The target is the RNase NYN domain of human ZC3H12B, a probable ribonuclease.

Target sequence: LRPVVIDGSNVAMSHGNKEEFSCRGIQLAVDWFLDKGHKDITVFVPAWRKEQSRPDAPITDQDILRKLEKEKILVFTPSRRVQGRRVVCYDDRFIVKLAFDSDGIIVSNDNYRDLQVEKPEWKKFIEERLLMYSFVNDKFMPPDDPLGRHGPSLEN

Starting minibinder sequence: SEEIYRLRNRADDAALRLDEAAMIEVADKLVELEESSPDQLSAEDIREIFRTLERLFELIDRLARAQ

Predicted starting complex, target first:
């Protein structure tokens, strides 16, 4: 089975209907891959998501983030604040980099088009290895097309 | 890689001593390593850099609030 790299923000916002960062969505996606026998799962989430929920950045079930980090599944992308302003922040390009370097798949509904322009070798990789998905309430649903038209092969 | 292992050990030592200047120095070196040599870093290297940076940033922030 290929390594699985999950765009945590994309999944959490999708489960939260683009209105809140729903950490339960991340757990559901991780559980789906664990139930399929995947052993190499990495979720990236920005570290500032550990901050208290605010009306302009609502987050639910936030304790799931620390739980998954302790299980070595979730890795926070570092950020640092000085006087309330963020001065170090890693963007989501490391989701693509990790998957590319490990010959894995990317779980996200984002095509990463800006990254495809910046690094052409990633364009083919993303086209072949991006696993898009949907949620129906609490059911994580990646593509179930046996012809693979809209999803990568999970097997290596 | 050996350099990430060495930097992680320096980070652990600085954190144990609560040496803020040393922690910032190690964090800066980790950021520079990632930015200047991205093609030389494995997936495990990236995960370790991120875990180390996050630990250092949390402690640096706590020390700043305690003052």
């Amino acid at each position: 089975l290929r390594p699985v790299v999950i765009d945590g923000s994309n999944v959490a916002m999708s489960h939260g209907n683009k209105e809140e960062f729903s950490c339960r969505g991340i757990q559901l996606a991780v559980d789906w891959f664990l139930d399929k026998g995947h052993k190499d799962i990495t979720v990236f989430v920005p570290a500032w998501r550990k901050e208290q929920s605010r009306p302009d950045a609502p987050i639910t079930d936030q304790d799931i983030l620390r739980k998954l980090e302790k299980e070595k599944i979730l890795v926070f992308t570092p950020s640092r604040r000085v006087q309330g302003r963020r001065v170090v922040c890693y963007d989501d390009r490391f989701i693509v980099k990790l998957a590319f370097d490990s010959d894995g798949i990317i779980v996200s509904n984002d095509n990463y088009r800006d990254l495809q322009v910046e690094k052409p070798e990633w364009k083919k990789f993303i086209e072949e290895r991006l696993l898009m998905y949907s949620f129906v309430n609490d059911k994580f649903m990646p593509p179930d097309d046996p012809l693979g038209r809209h999803g990568p092969s999970l097997e290596n | 890689s050996e350099e990430i292992y060495r930097l992680r050990n320096r980070a652990d030592d600085a954190a144990l001593r609560l040496d803020e200047a040393a922690m910032i120095e190690v964090a800066d070196k980790l950021v520079e390593l990632e930015e200047s040599s991205p093609d030389q870093l494995s997936a495990e290297d990236i995960r370790e850099i991120f875990r180390t940076l996050e630990r250092l940033f949390e402690l640096i922030d706590r020390l700043a609030r305690a003052q």

All structures and binding outcomes described here are computed, not measured.

Round 1 makes the binder replacements E2S and R8F in helix 1 and E58R in helix 3. The starting design cannot be placed reliably on the target, so the old residues have no known partners. Predicted affinity falls, and the start remains the incumbent, the best design so far. The variant's placement is also uncertain, leaving the loss unexplained.

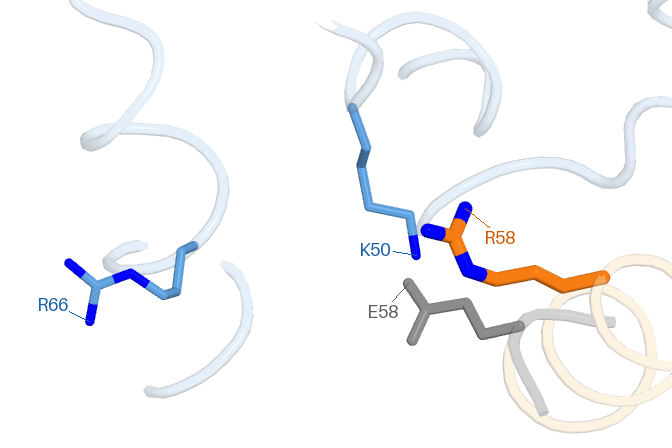
E58R, with the old side chain in gray, the new in orange and target Lys50 and Arg66 in blue. Each close-up shows one of several predicted models, with close polar atoms joined by dashes; the text counts only contacts that most of the models share.

Round 2 shortens the same glutamate with E58D. Predicted affinity is about the same, and the incumbent stays. The charge is preserved, but there are still no trustworthy contacts to interpret.

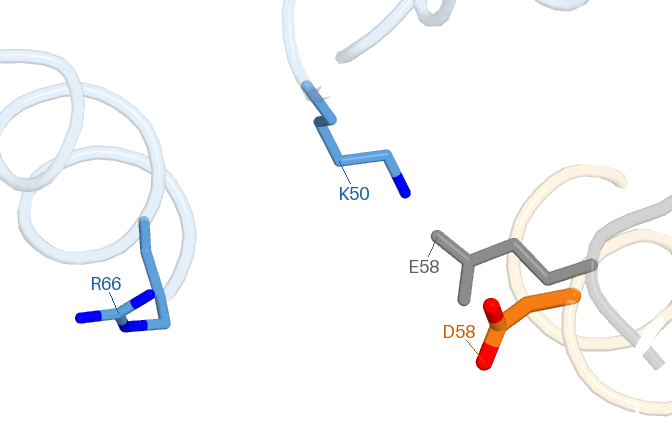
E58D with target Lys50 and Arg66.

Round 3 tries F50E and L53Y at two hydrophobic helix 3 positions whose partners are unknown. The result is a poorer predicted binder and is dropped. Losing nonpolar surface may matter, though no dependable structure supports that guess.

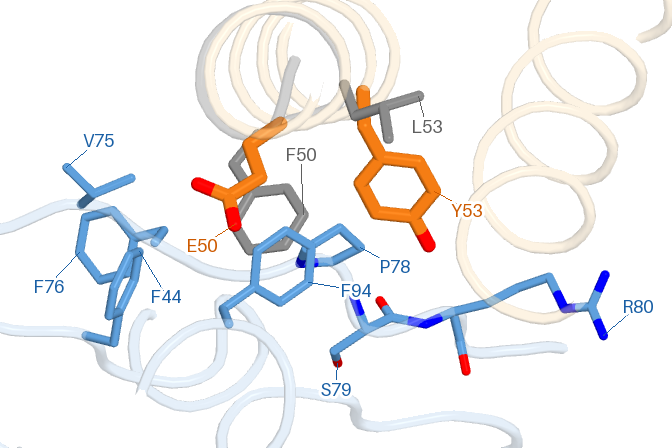
F50E and L53Y with target residues including Phe44, Val75, Pro78 and Phe94.

Round 4 combines E34M in helix 2 with A43G in helix 3, again without known prior contacts. Predicted affinity rises, and both enter the incumbent. The binder now has a defined position: Met34 rests against target Phe94, and Gly43 grazes target Leu98 and Asp101. Methionine plausibly suits an aromatic neighbor better than glutamate does, but either replacement could be responsible.

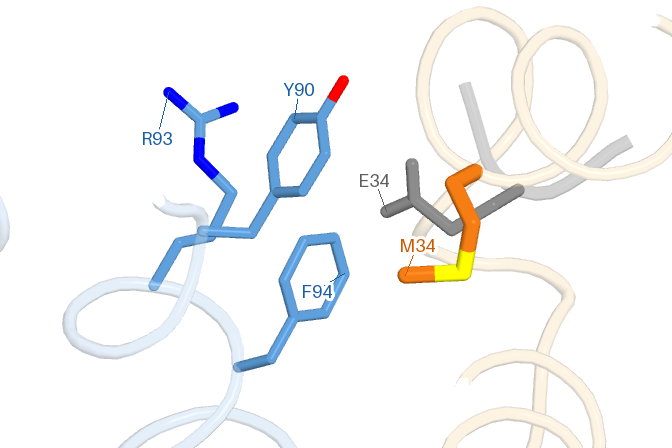
E34M with target Tyr90, Arg93 and Phe94.

Round 5 exchanges acids through E35D and D39E. Glu35 in helix 2 has no steady partner, while loop residue Asp39 forms a salt bridge with target Lys119. Predicted affinity hardly moves, so neither is kept. Glu39 retains the bridge and Asp35 only brushes target Val88 and Tyr90, suggesting that either acid length will do.

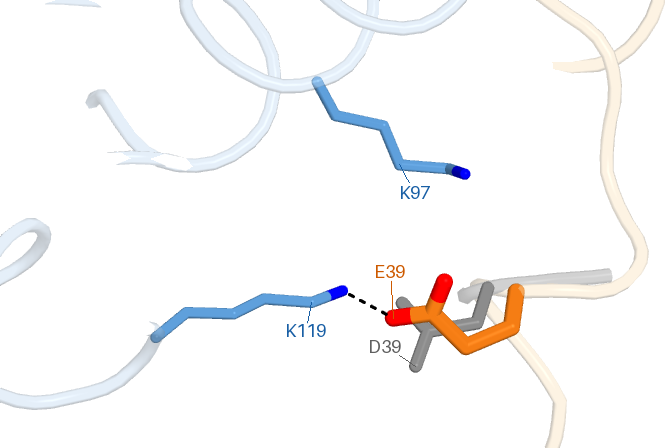
D39E with target Lys97 and Lys119.

Round 6 makes E44F in helix 3, where the glutamate has no lasting target contact. Predicted affinity rises sharply, giving a new incumbent. Binder Phe44 lies against target Leu98, Asp101 and Ser102, and binder Gly43 gains a backbone hydrogen bond to that aspartate. In this design, the added packing probably helps seat the start of helix 3, although that need not require a ring.

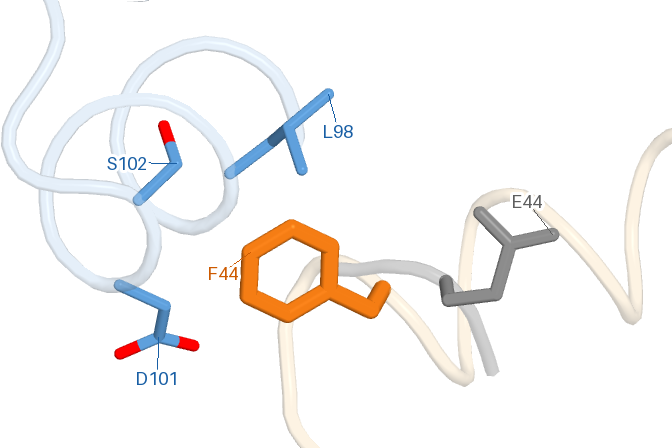
E44F with target Leu98, Asp101 and Ser102.

Round 7 tests E58Y on a glutamate that forms salt bridges with target Lys50 and Arg66. This is a far poorer predicted binder, and the incumbent stands. Tyr58 finds no steady partner, and the binder shifts on the target. The basic pair apparently favors a negative charge, which tyrosine cannot supply.

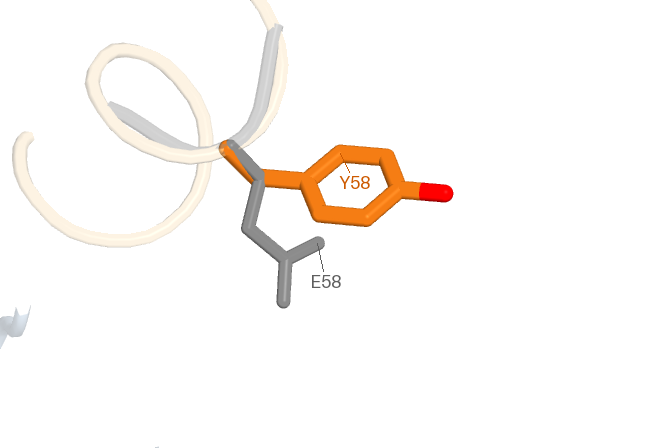
E58Y, with the old binder laid onto the new pose and no target residue near enough to draw.

Round 8 pairs E54Q with E58D in helix 3. Glu54 forms a salt bridge with target Lys50 and touches target Phe76, while Glu58 engages the basic pair. Predicted affinity is essentially unchanged, and the pair is set aside. Gln54 keeps both partners, now hydrogen bonding to the lysine. Asp58 keeps both bridges but sits near the like charge of target Glu69. Conserving these partners likely explains the tolerance.

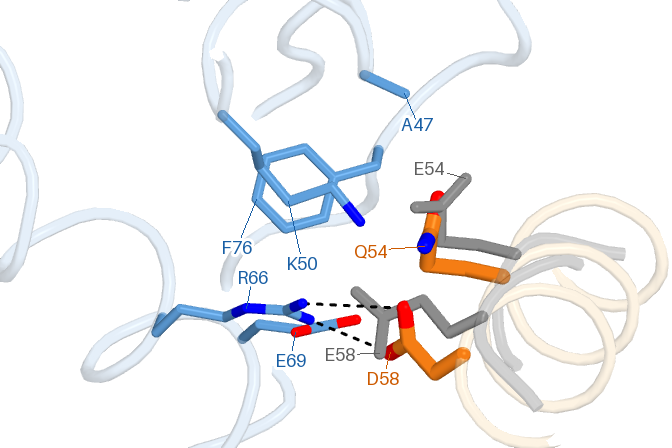
E54Q and E58D with target Ala47, Lys50, Arg66, Glu69 and Phe76.

Round 9 introduces D39Q and E54L. Asp39 now only skims target Lys97 and Lys119, and Glu54 contacts target Lys50 and Phe76. Predicted affinity falls steeply, and both are discarded. The binder can no longer be placed reliably. Leucine cannot bond to lysine as glutamate or glutamine can, a plausible cause, though D39Q may contribute.

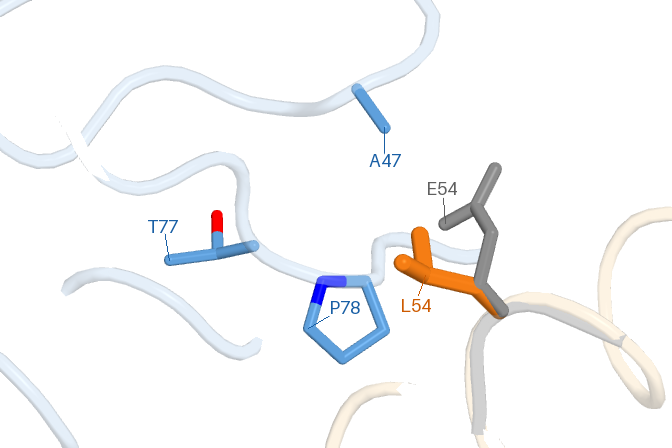
E54L with target Ala47, Thr77 and Pro78, the old binder laid onto the new pose.

Round 10 combines D28F with E54Q and E58D. Asp28 in helix 2 scarcely reaches target Arg85, and the two glutamates hold their salt bridges. Predicted affinity rises slightly, and all three are carried forward. Phe28 packs against target Val82 and Arg85, while Gln54 and Asp58 behave as in round 8. Since that pair alone was neutral, the small gain points to Phe28, whose ring can cover valine and the nonpolar stem of arginine.

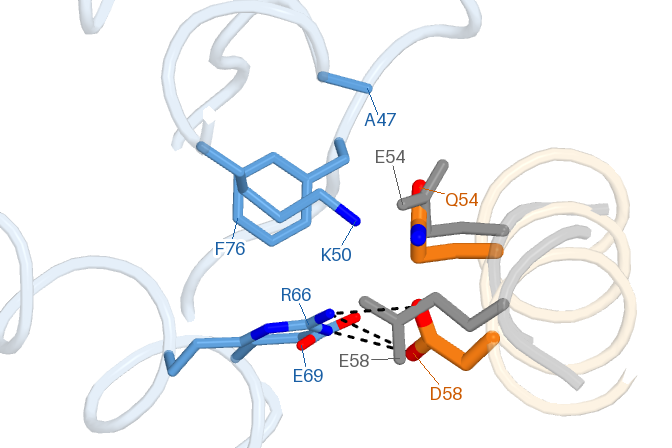
E54Q and E58D with target residues including Lys50, Arg66 and Phe76.

Round 11 makes S37V in the loop, plus Q54E and L56I in helix 3. Of the old residues, only Gln54 steadily touches the target, at Lys50 and Phe76. Predicted affinity holds level, and the incumbent stays. Glu54 restores the salt bridge, while Val37 and Ile56 find no regular partners and so presumably matter little.

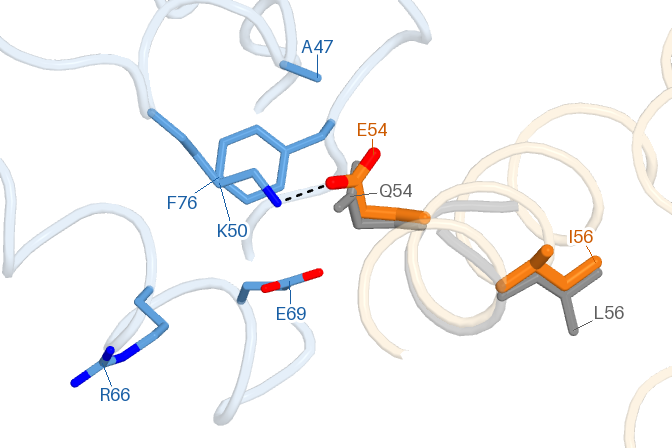
Q54E and L56I with target residues including Lys50 and Phe76.

Round 12 tries L16Y and M34V. Leu16 in helix 1 has no steady target contact, and Met34 by now only grazes target Cys89. The variant is a better predicted binder and becomes the incumbent. Val34 settles against target Phe94, while Tyr16 gains no partner. A compact hydrophobic side chain may fit this spot better, but an indirect effect of Tyr16 cannot be excluded.

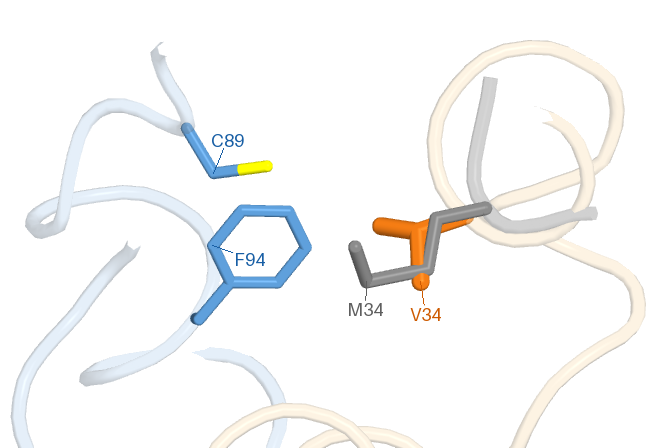
M34V with target Cys89 and Phe94.

Round 13 installs glutamates through D39E, F50E and Q54E. Asp39 pairs with target Lys119, and Gln54 with target Lys50. Phe50 nestles among target Phe44, Val75, Thr77, Pro78, Cys89 and Phe94. Predicted affinity falls a long way, and the variant is rejected. No reliable placement remains. Putting charge into that largely hydrophobic patch is the likeliest cause, since the other replacements were tolerated earlier, though F50E is not tested alone.

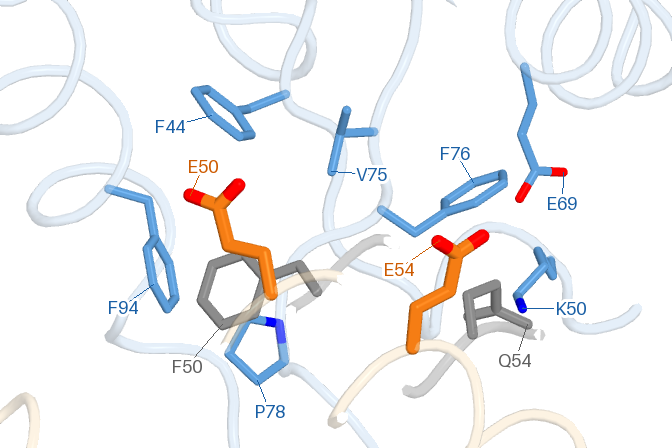
F50E and Q54E with target residues including Phe44, Lys50, Val75 and Phe94.

Round 14 makes the reversions F44E and Q54E. Binder Phe44 covers target Leu98, Asp101 and Ser102, and Gln54 meets target Lys50 and Phe76. There is little change in predicted affinity, so the incumbent remains. Glu44 packs against target Leu98 despite the like charge of Asp101 nearby, and Glu54 bridges target Lys50 and Arg80. The ring that mattered in round 6 seems dispensable here, perhaps because glutamate now supplies some of the packing.

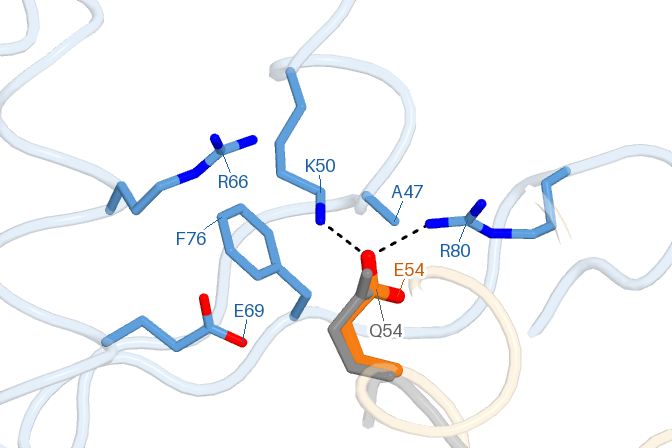
Q54E with target residues including Lys50, Phe76 and Arg80.

Round 15 isolates Q54E, replacing the amide that hydrogen bonds to target Lys50. Predicted affinity stays about even, and Gln54 is retained. Glu54 bridges target Lys50 and Arg80, but binder Arg47 loses its bridge to target Asp40, and binder Asp58 trades target Arg66 for Arg80. These gains and losses may cancel.

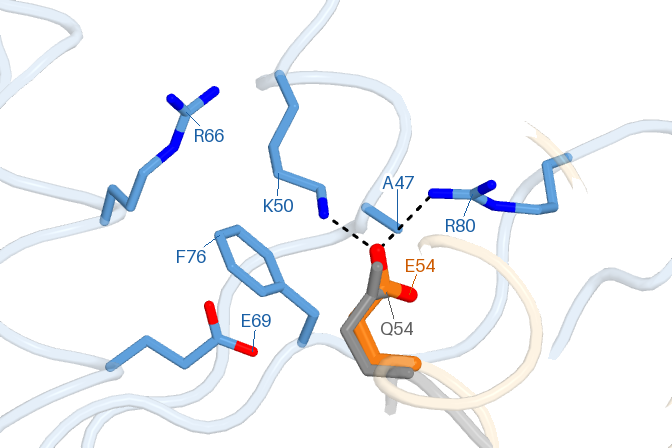
Q54E with target Ala47, Lys50, Arg66, Glu69, Phe76 and Arg80.

Round 16 applies F57K to a helix 3 ring lying against target Arg80 and Val82. Predicted affinity falls, so Phe57 stays. Lys57 makes no steady contact, and binder Phe28 loses its packing too. Lysine probably suffers both from lacking a flat nonpolar face and from bringing positive charge toward an arginine.

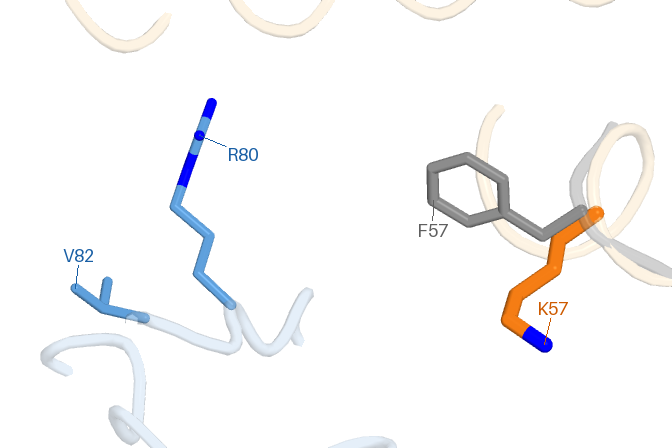
F57K with target Arg80 and Val82.

Round 17 changes two neighbors with G43M and F44I. The Gly43 backbone bonds to target Asp101, and binder Phe44 covers target Leu98, Asp101 and Ser102. A much poorer predicted binder results and is dropped. Met43 presses against target Lys97 and Leu98, Ile44 has no steady partner, and binder Arg47 loses its bonds to target Asp40 and Thr42. Bulk at position 43 may prevent a close approach, but the two effects are not separated.

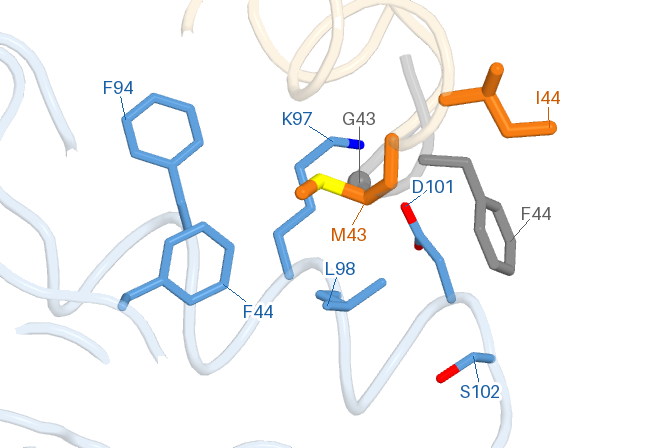
G43M and F44I with target residues including Lys97, Leu98, Asp101 and Ser102.

Round 18 brings F28D, E32Q and S42D. Phe28 rests on target Val82 and Arg85, Glu32 in helix 2 lacks a steady partner, and loop residue Ser42 brushes target Lys97 and Asp101. Predicted affinity falls heavily, and none is kept. Asp28 loses the packing, while contacts at the other two positions are unchanged. That loss may contribute, but Phe28 brought only a slight gain, so placing Asp42 near target Asp101 could also matter.

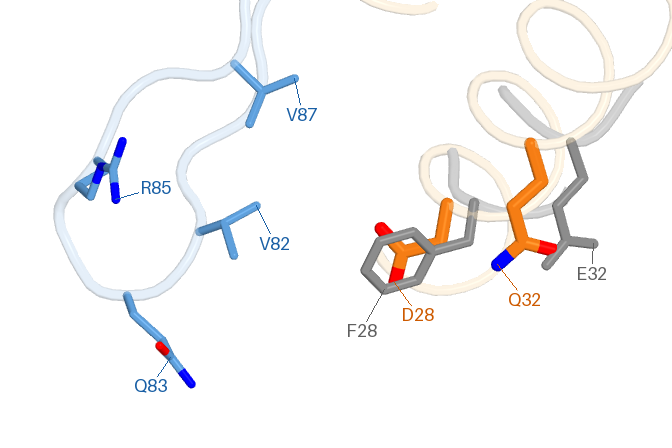
F28D and E32Q with target Val82, Gln83, Arg85 and Val87.

Round 19 rearranges charge with E35R, Q54E and R62E. Glu35 forms a salt bridge with target Arg85, Gln54 bonds to target Lys50, and Arg62 in helix 3 has no steady contact. Predicted affinity is much as before, and the incumbent holds. Arg35 hydrogen bonds to the backbone of target Val88, perhaps offsetting the lost bridge. Glu54 pairs with target Lys50, and Glu62 remains unengaged.

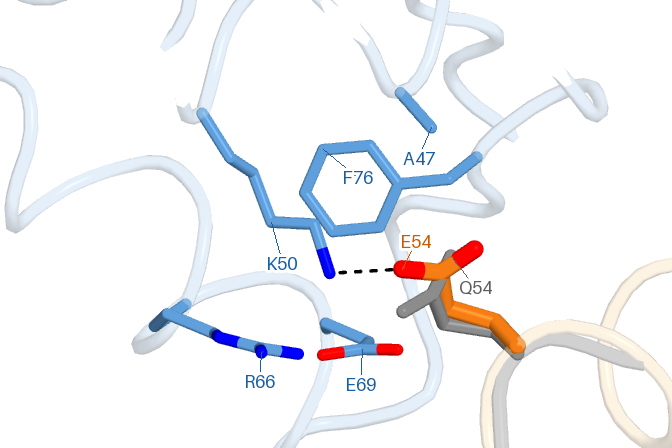
Q54E with target Ala47, Lys50, Arg66, Glu69 and Phe76.

The best design overall comes from round 12. It carries L16Y, D28F, E34V, A43G, E44F, E54Q and E58D, and is a far better predicted binder than the start, with a confidently modelled interface.

Final sequence: SEEIYRLRNRADDAAYRLDEAAMIEVAFKLVELVESSPDQLSGFDIREIFRTLQRLFDLIDRLARAQ

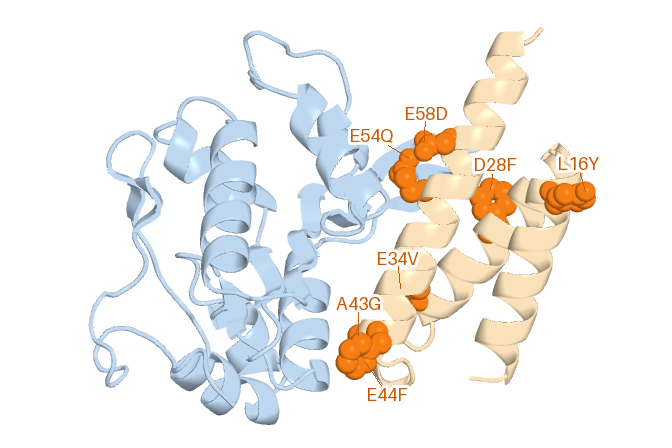
The final complex, with the target pale blue, the binder pale orange and side chains that differ from the start as orange spheres.

Against this target, the predictions favor a hydrophobic center on helix 3. Binder Phe50 occupies the patch around target Phe44, Val75 and Phe94, and binder Val34 and Ile46 add packing on Phe94. Aromatic rings at binder positions 28 and 57 cover target Val82 and the arginines nearby. At binder position 43 the models favor glycine, its backbone bonded to target Asp101, while the value of phenylalanine at 44 depends on the surrounding design.

Around that center, the models favor complementary polar groups: binder Arg47 facing target Asp40 and Thr42, an acid at 58 facing target Lys50 and Arg66, and glutamine or glutamate at 54 facing target Lys50. Binder Asp39 and Asp61 add bridges to target Lys119 and Arg80, respectively. The predictions argue against lysine at binder position 57 and giving up the acid at 58. Less certainly, because the replacements came in groups, they also disfavor acids at 28 or 50, bulk at 43 and a purely nonpolar side chain at 54.